The target was a DUF6894 domain-containing protein from Methylobacteriaceae.

Target sequence: MPRFYIDTHDHISVVDEDGYDLPNEAAVRALVQRSLVGMAAEAALARSASRIRADVRDETGQRVMSATVSVAIEWAEEAGDGNGVLE

Starting nanobody, numbered sequentially along the chain: QVQLVETGGGLVQAGGSLRLSCATSGFIPFIESSGWYRQAPGKERELVASIFSDGSIYYADSVKGRFTISRDNAKNTISLEMNSLKPDDTAVYYCNIITVGAGPRQNWGQGTQVTVSS

Folding the sequences together gives this model.
């Protein structure tokens, strides 16, 4: 069973030293996607701008996947210039 | 908070059978995997069997054909049926689930001892 290490980076960085036993990269992708959505939902409830990244390492330490979610809440009177930032 | 309690361990003769059970309780977020690990003295903890959220099942090669994992969602229990036990199966067995609340988390029971006498 492969082991994947999932590091998260938002306000703080957390390095995974324990790892997750998952059958393949598709399983780890699904886990990371669900995790980032959950973290983003909490950030949105705090009404803050947030950028949250996950980096997945394999047992050799090589990064095999990276994923990012961004949350931004903007009130209509503050949103006048639209700089093309996707959030 | 998720809590896990293992039962069903004990002493059994080689060739015998045991059934381990893991009761899950508390607030349970999305479950990505449910499984059993074991650790023998002086060895690293190893994955024995898992059920993943897509319904796929994994068994370690050393237990294939002898062990059967199952999950009963109505009772929030994870079971390990262990048949044709060998002395090499002697270990502490840990229930484990991977949950996803805001982020991923591993959740562990305190373990149950299985001893297989020759």
């Amino acid at each position: 069973m492969p082991r994947f290490y999932i590091d998260t980076h938002d306000h703080i960085s957390v390095v995974d030293e324990d790892g997750y036993d998952l059958p393949n990269e598709a399983a780890v992708r699904a886990l990371v996607q669900r995790s980032l959505v959950g973290m983003a939902a909490e950030a949105a409830l705090a009404r803050s701008a947030s950028r949250i990244r996950a980096d997945v390492r394999d047992e050799t330490g090589q990064r095999v996947m990276s994923a990012t979610v961004s949350v931004a809440i903007e009130w209509a009177e503050e949103a006048g210039d639209g700089n093309g930032v996707l959030e | 908070q998720v809590q896990l309690v293992e039962t069903g361990g004990g002493l059994v003769q080689a060739g015998g059978s045991l059934r381990l059970s893991c009761a899950t309780s508390g607030f349970i977020p999305f479950i990505e995997s449910s499984g059993w690990y074991r650790q023998a003295p002086g060895k690293e903890r190893e994955l024995v069997a898992s059920i993943f959220s897509d319904g796929s099942i994994y068994y370690a090669d050393s237990v294939k054909g002898r062990f059967t994992i199952s999950r009963d969602n109505a009772k929030n229990t994870i079971s390990l049926e262990m048949n044709s036990l060998k002395p090499d199966d002697t270990a502490v067995y840990y229930c484990n689930i991977i949950t996803v609340g805001a982020g991923p988390r591993q959740n562990w029971g305190q373990g149950t001892q299985v001893t297989v006498s020759s």

All structures and effects described here were predicted computationally, and binding was never measured.

The first mutant combined F52R and Y58L in CDR2 with V100W and A102Y in CDR3. In the parent, at this point the starting nanobody, F52 lay against target M1, L22 and P23, and Y58 against M1. V100 met the target's helical R34 and S35, while A102 touched E42 and formed a backbone hydrogen bond with M39. Predicted binding was greatly reduced, and no reliable binding mode emerged. Tryptophan may have been too bulky against the helix, although the other changes could equally have been responsible.

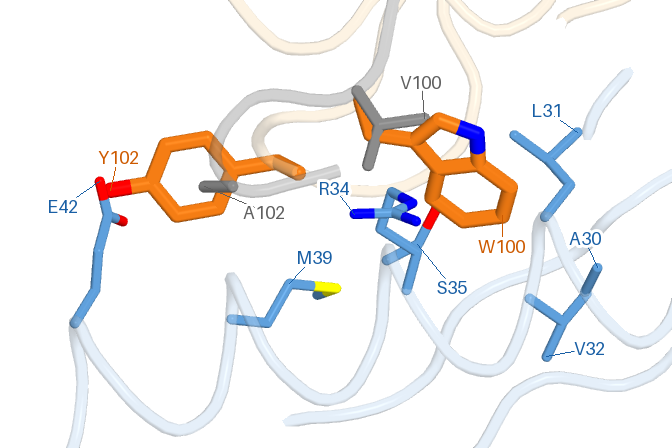
A102Y and V100W laid onto the parent's pose near target L31, R34, S35, M39 and E42, with old side chains in gray, new ones in orange and target residues in blue. Only one of the repeated predictions is pictured each time, with dashes for its possible hydrogen bonds; the discussion ignores those that don't recur across predictions.

The second mutant carried F30N, F52W, Y58N and G101F. F30, in CDR1, had rested on target R34, F52 and Y58 had shared M1, and G101 had grazed G38. The calculation disfavored this set. N30 made no stable contact, W52 packed only against L22, and N58 and F101 merely brushed the target. Binder E32 gained a salt bridge to target R34, but the backbone bond to M39 was lost. Thinner aromatic cover over M1 may have contributed.

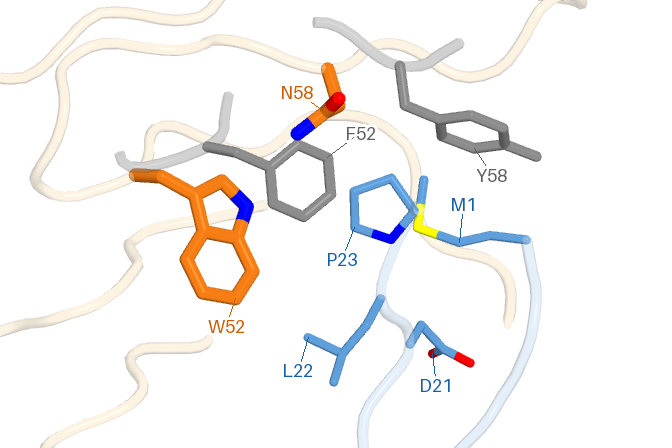
F52W and Y58N beside target M1, D21, L22 and P23.

F52R was next joined by A102T, R105S and Q106R. Besides the contacts of F52 and A102, these involved the light touch of R105 on target Y20, and Q106, which packed on Y20 and hydrogen-bonded to the G19 backbone. The changes were expected to hurt severely. With no dependable pose to inspect, the cause remained uncertain, though F52R again put a charge beside largely nonpolar residues.

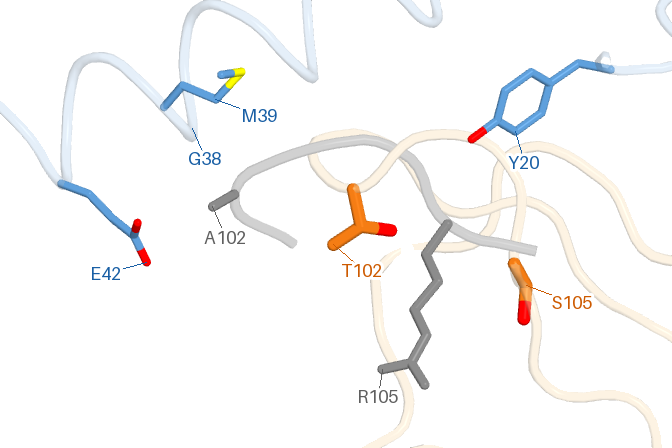
A102T and R105S laid onto the parent's pose near target Y20, G38, M39 and E42.

The fourth mutant paired F52R with three leucines in CDR3: I98L, G101L and G103L. I98 had packed on target Y20, while the glycines lay lightly along the helix at S35, G38 and M39. Predicted binding fell sharply, and the binder could not be placed with confidence. Glycine permits close approach and unusual backbone angles, which the loop may have needed, but the recurring F52R confounded that reading.

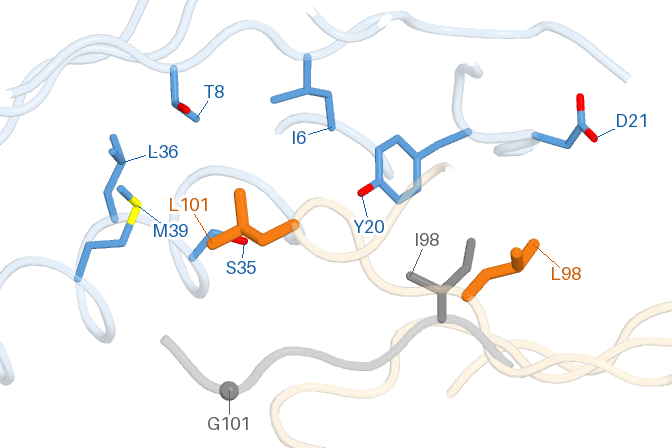
G101L and I98L laid onto the parent's pose near target I6, T8, Y20, S35 and M39.

F30L, I98M, A102P and Q106V together altered the binder's contacts with target R34, Y20, M39, E42 and G19. This mutant was strongly disfavored by the calculation and gave no trustworthy complex. Proline restricts the backbone and lacks an amide hydrogen, and valine cannot reproduce the side-chain hydrogen bond of Q106. Either could have mattered.

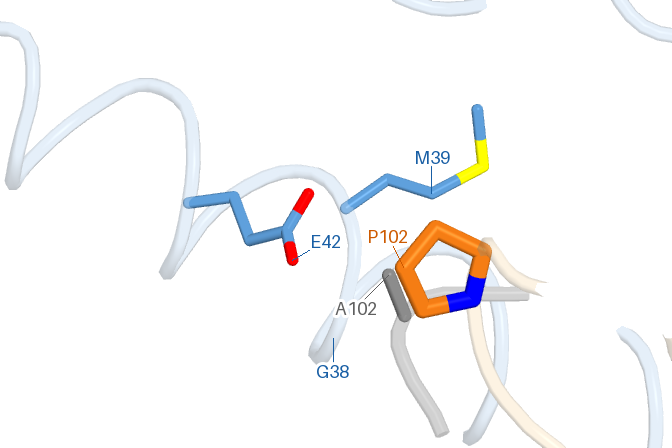
A102P laid onto the parent's pose beside target G38, M39 and E42.

The sixth mutant comprised E32Y, F52I, I98L and P104L. E32 had touched target L31, F52 the M1 to P23 patch, and I98 Y20. P104 had nestled among Y20, L31 and S35, with a backbone hydrogen bond to Y20. Predicted binding was reduced. Y32 reached L22 and the A27 backbone, L98 added L31, and L104 added I6, but I52 only skimmed P23 and the backbone bonds to Y20 and M39 disappeared. The extra nonpolar contact apparently did not make up for these losses, or for a less rigid loop.

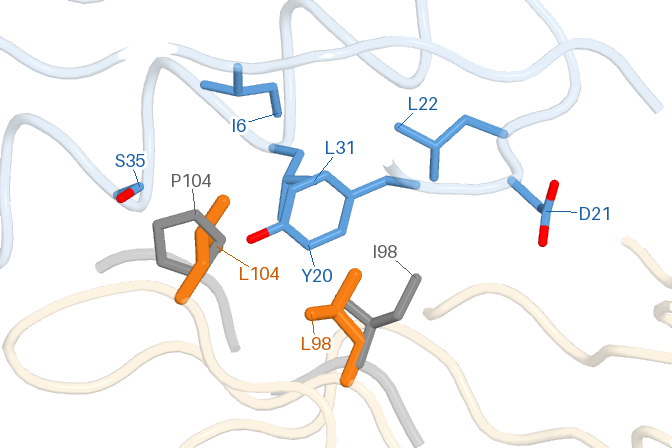
P104L and I98L among target I6, Y20, D21, L22, L31 and S35.

In the seventh mutant, F30E, F52E, G101N and Q106I replaced residues facing, respectively, target R34, the M1 to P23 patch, G38, and G19 with Y20. The combination was expected to hurt considerably. Both E30 and E32 formed salt bridges with target R34, yet E52 and N101 made only glancing contact. I106 kept Y20 without the bond to G19, and the M39 bond was also absent. Charge pairing on the surface was seemingly poor compensation.

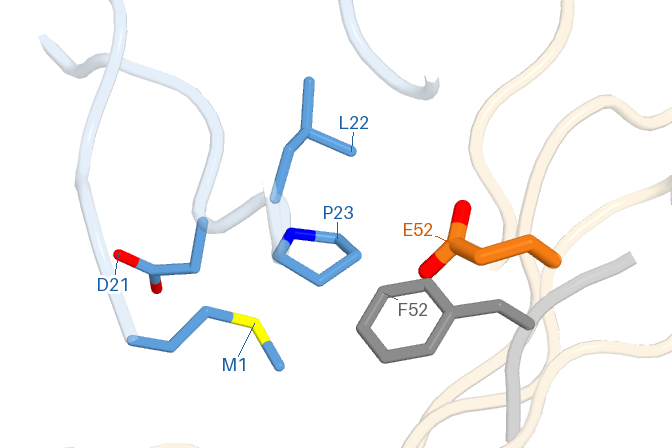
F52E beside target M1, D21, L22 and P23.

P29S, S53L, V100T and A102Y followed. Neither P29 nor S53 had engaged the target consistently, whereas V100 and A102 lay along its helix from R34 to E42. Predicted binding was essentially unchanged, and the parent was retained. S29 remained free, L53 brushed R34, T100 met L31 as well as R34 and S35, and Y102 packed on E42. Binder E32 again paired with R34. Threonine has nearly the shape of valine, which probably explains why it was accommodated.

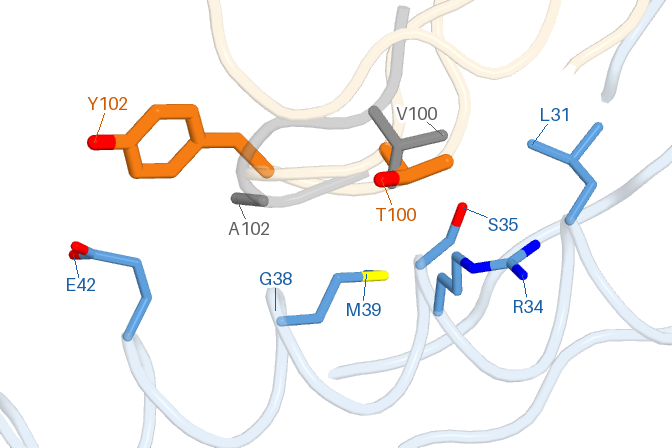
V100T and A102Y along target L31, R34, S35, G38, M39 and E42.

The ninth mutant contained F30W, E32S, F52Y and G103K. The original residues had touched target R34, L31, the M1 to P23 patch and, faintly, S35 and M39. The calculation disfavored it by a wide margin. W30 spread onto A30, Y52 added a hydrogen bond to the D21 backbone, and K103 packed on M39, while S32 hardly reached the target and the backbone bond to M39 was lost. These contacts did not explain so large a drop, though lysine may have strained the loop at a glycine position.

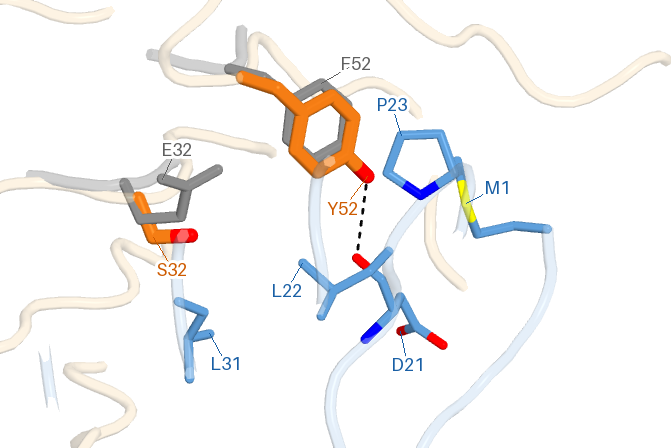
F52Y and E32S near target M1, D21, L22, P23 and L31.

S53L and V100T were then combined with S34V and G101R. Binder S34 and S53 had no lasting contacts, V100 lay on target R34 and S35, and G101 skirted G38. Predicted binding improved, and this mutant became the parent. L53, T100 and a salt bridge from E32 now surrounded target R34, and P104 reached T8. V34 stayed off the target, and R101 passed loosely over G38, M39 and E42. The gain came although F30 left R34, F52 left L22 and the M39 backbone bond was lost, so none of these was indispensable. Since S53L and V100T had appeared in a neutral mutant, V34 or R101 may have contributed, perhaps by shaping the loops or through the attraction of arginine to target E42.

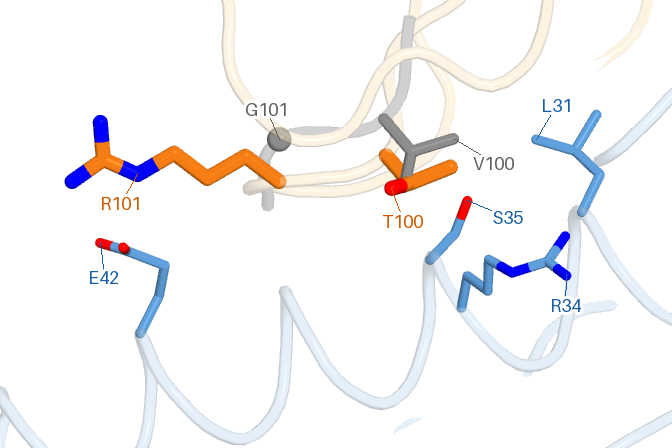
V100T and G101R near target L31, R34, S35 and E42.

On this parent, CDR3 received I98M, A102W, P104Q and R105I. I98 had packed on target Y20 and L31, A102 had grazed M39 and E42, and P104 had sat against T8, Y20 and S35. The backbones of P104 and R105 both bonded to Y20. Predicted binding dropped steeply. The binder shifted, with W102 lodged among target I6, T8, Y20, M39 and their neighbors, and M98 on Y20 and L22. Q104 and I105 lost hold of the target, as did L53. Burying a large ring apparently could not replace the original fit around Y20.

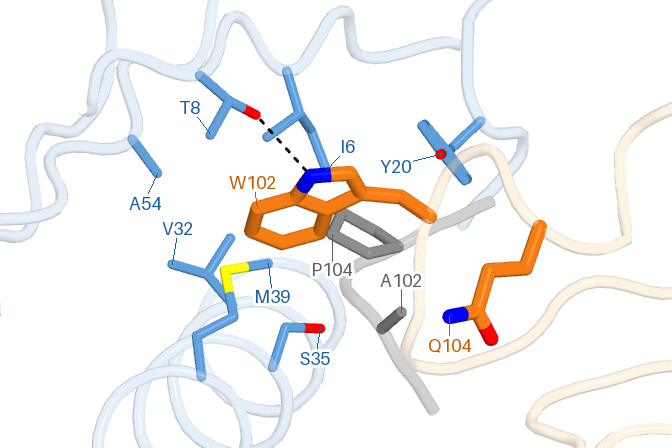
A102W and P104Q, with the parent laid onto the new pose, among target I6, T8, Y20, V32, S35, M39 and A54.

The twelfth mutant introduced Y58H, R101G, G103L and P104A. Y58 had covered target M1, R101 and G103 had skimmed the helix, and P104 had occupied the site between Y20 and S35. These changes were expected to hurt badly, and no convincing pose was found. Adding bulk at 103 while removing the proline ring could have distorted the turn that met Y20.

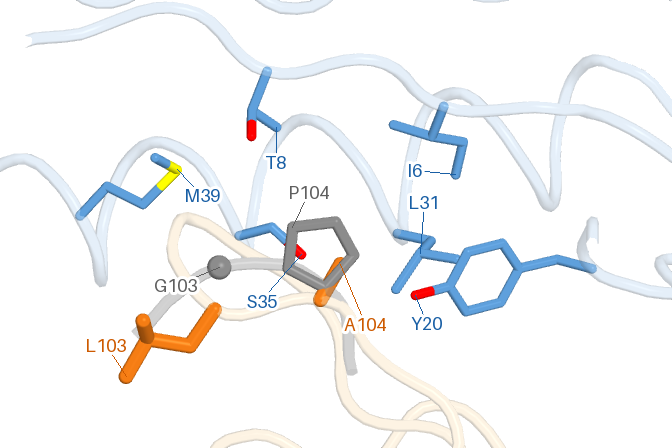
P104A and G103L laid onto the parent's pose near target I6, T8, Y20, L31, S35 and M39.

Next came F52D, L53A, A102Y and Q106H. F52 had touched target M1 and P23, L53 had packed on R34, A102 lay near E42, and Q106 held G19 and Y20. The calculation was indifferent to the set, so it was not adopted. D52 disengaged and A53 scarcely met R34, but Y102 packed on E42 and H106 preserved the glutamine's interactions. Binder R45 also bonded to the target D18 backbone. Gains may have offset losses, and an aromatic ring at 52 was evidently dispensable in this background.

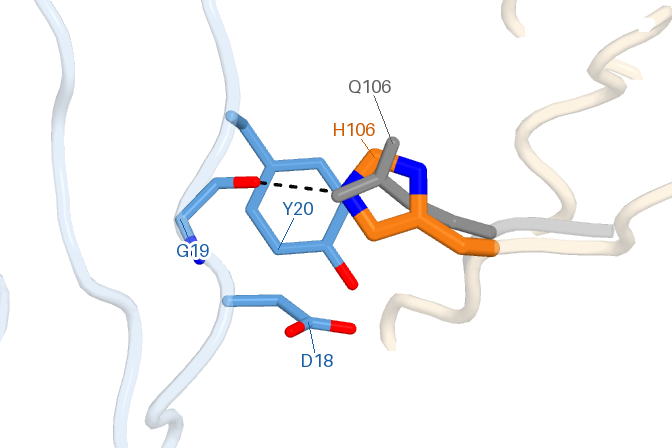
Q106H beside target D18, G19 and Y20.

The fourteenth mutant bore E32R, L53F, R101P and P104R. E32 had packed on target L31 and paired with R34, which L53 also touched. R101 lay loosely along the helix, and P104 against T8, Y20 and S35. Predicted binding was far weaker, with no credible complex. Likely liabilities were repulsion between binder R32 and target R34, and a long, charged side chain in the proline's compact site.

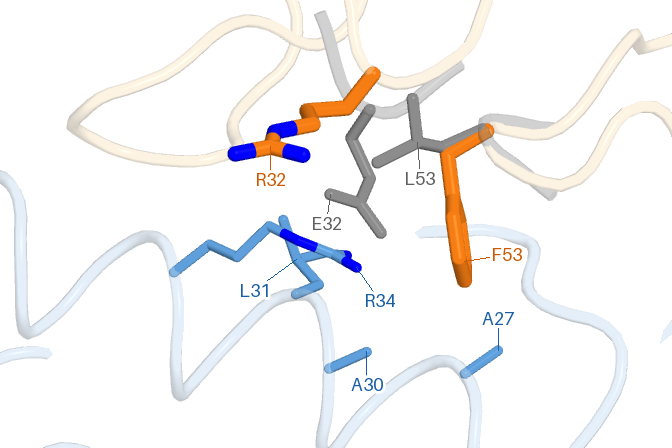
E32R and L53F laid onto the parent's pose near target A27, A30, L31 and R34.

A102Y was then tested with only I31V. Binder I31 had made no regular contact, and A102 had only just reached target M39 and E42. The pair was favored by the calculation and was carried forward as the parent. V31 remained off the target, while Y102 packed against E42, presumably offering a broader surface than alanine. Tyrosine was the more obvious source of the gain, although an indirect effect of V31 could not be excluded.

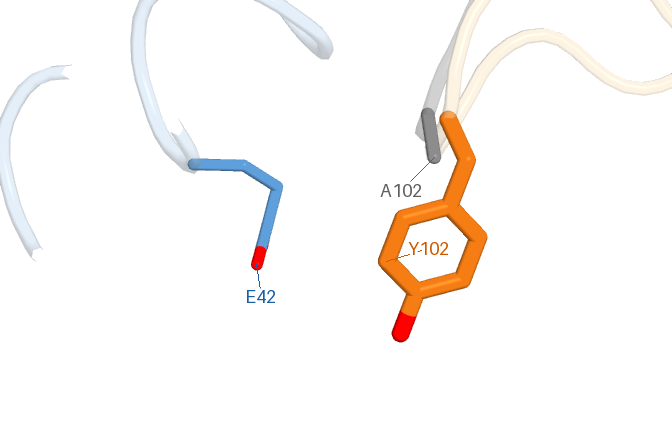
A102Y beside target E42.

F52Y and Y58F added a hydroxyl to one CDR2 ring and removed it from another. In the parent, these rings rested on target P23 and M1, respectively. Predicted binding stayed about the same, and the parent was kept. Both contacts persisted, suggesting that neither hydroxyl mattered much and that position 58 worked through its ring.

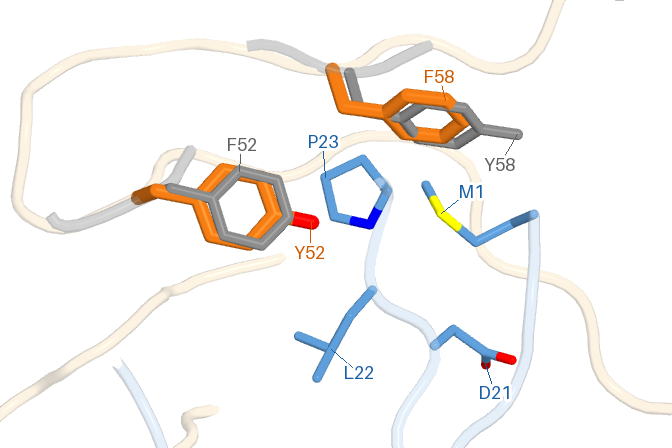
F52Y and Y58F near target M1, D21, L22 and P23.

The seventeenth mutant brought together E32K, L53K, Y58R and T100S. E32, L53 and T100 had all contacted target R34, and Y58 had lain on M1. The set was expected to hurt greatly, and the modelled binder found no settled position. Placing lysines beside R34 probably turned attraction into repulsion, while serine offered less packing surface and arginine removed the ring over M1.

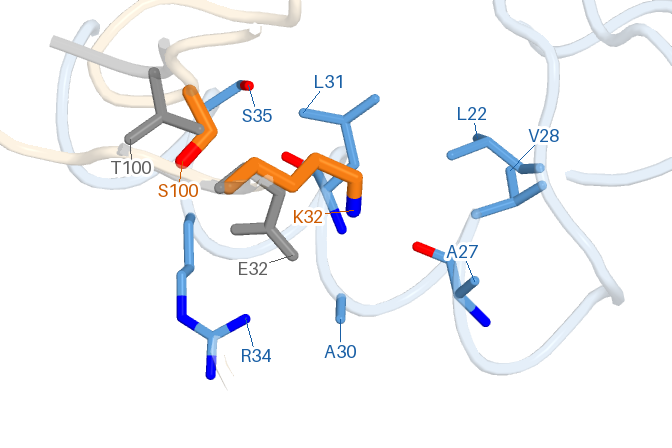
E32K and T100S laid onto the parent's pose near target L22, A27, L31, R34 and S35.

I98G and T100L altered two β-branched residues of CDR3, the first packed on target Y20 and L31 and the second on R34 and S35. The calculation heavily disfavored the pair and returned no secure pose. Glycine would leave a gap over Y20, and leucine may have been too long to sit against the helix, but the two effects were not separated.

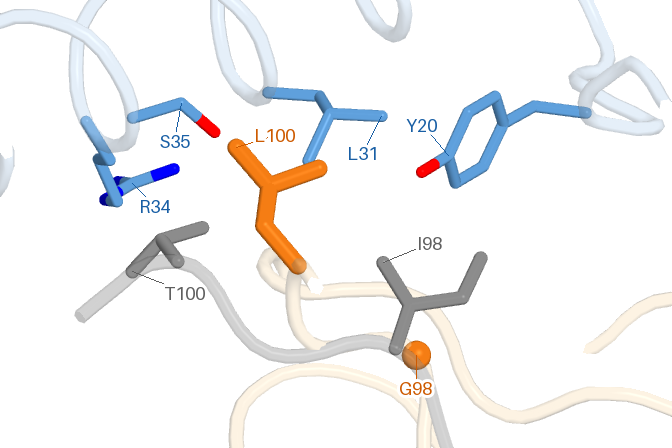
T100L and I98G laid onto the parent's pose near target Y20, L31, R34 and S35.

The nineteenth mutant combined P29S, F30H, F52H and Q106N. In this parent, P29 and F30 had no consistent target contact, F52 touched P23, and Q106 engaged G19 and Y20. Predicted binding was improved, and the changes were kept. S29, H30 and H52 all stood clear of the target. N106 preserved the contacts with G19 and Y20 and added a hydrogen bond to target D18, which also gained a salt bridge from framework R45 and a hydrogen bond and packing from W108. The shorter amide may have let this network form, although Q106N was not tested alone.

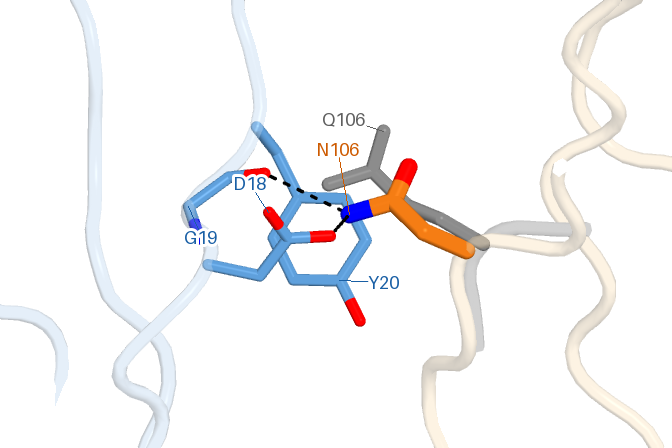
Q106N beside target D18, G19 and Y20.

This mutant was the best design overall, with a confidently modelled interface and predicted binding far better than at the start. It carried P29S, F30H, I31V, S34V, F52H, S53L, V100T, G101R, A102Y and Q106N.

Final sequence: QVQLVETGGGLVQAGGSLRLSCATSGFISHVESVGWYRQAPGKERELVASIHLDGSIYYADSVKGRFTISRDNAKNTISLEMNSLKPDDTAVYYCNIITTRYGPRNNWGQGTQVTVSS

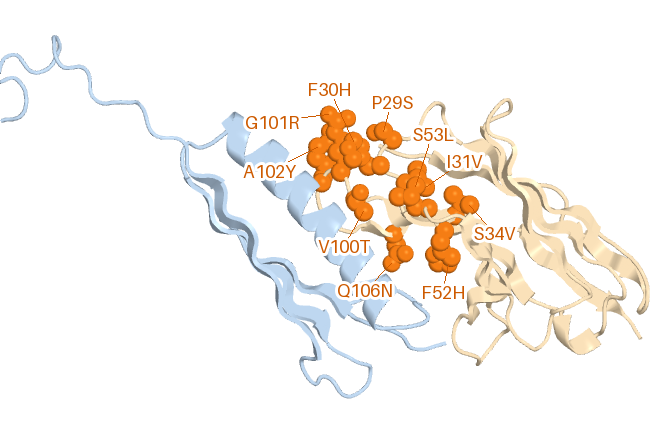
The final complex, with the target in pale blue, the binder in pale orange and side chains that differ from the start as orange spheres.

The predictions favored a binder that gripped both the target's D18 to D21 loop and the adjacent helix. Around target Y20, they favored isoleucine at binder position 98, glycine at 103 and proline at 104, with backbone hydrogen bonds from 104 and 105. The acidic loop residues suited polar partners: N106, R45 and W108 for D18, and Y37 for D21. Along the helix, target R34 was best met by an acid at 32, leucine at 53 and a small β-branched residue at 100, and target E42 by tyrosine at 102. Target M1 suited a phenylalanine or tyrosine ring at 58 alongside binder L47, whereas positions 30 and 52 ultimately needed no contact.

The calculation disfavored mutants with positive charge facing R34, arginine at 52, bulk at 100 or 103, or any tested replacement of I98 or P104. Because these changes always came in combination, they indicate what to avoid without establishing the cost of each.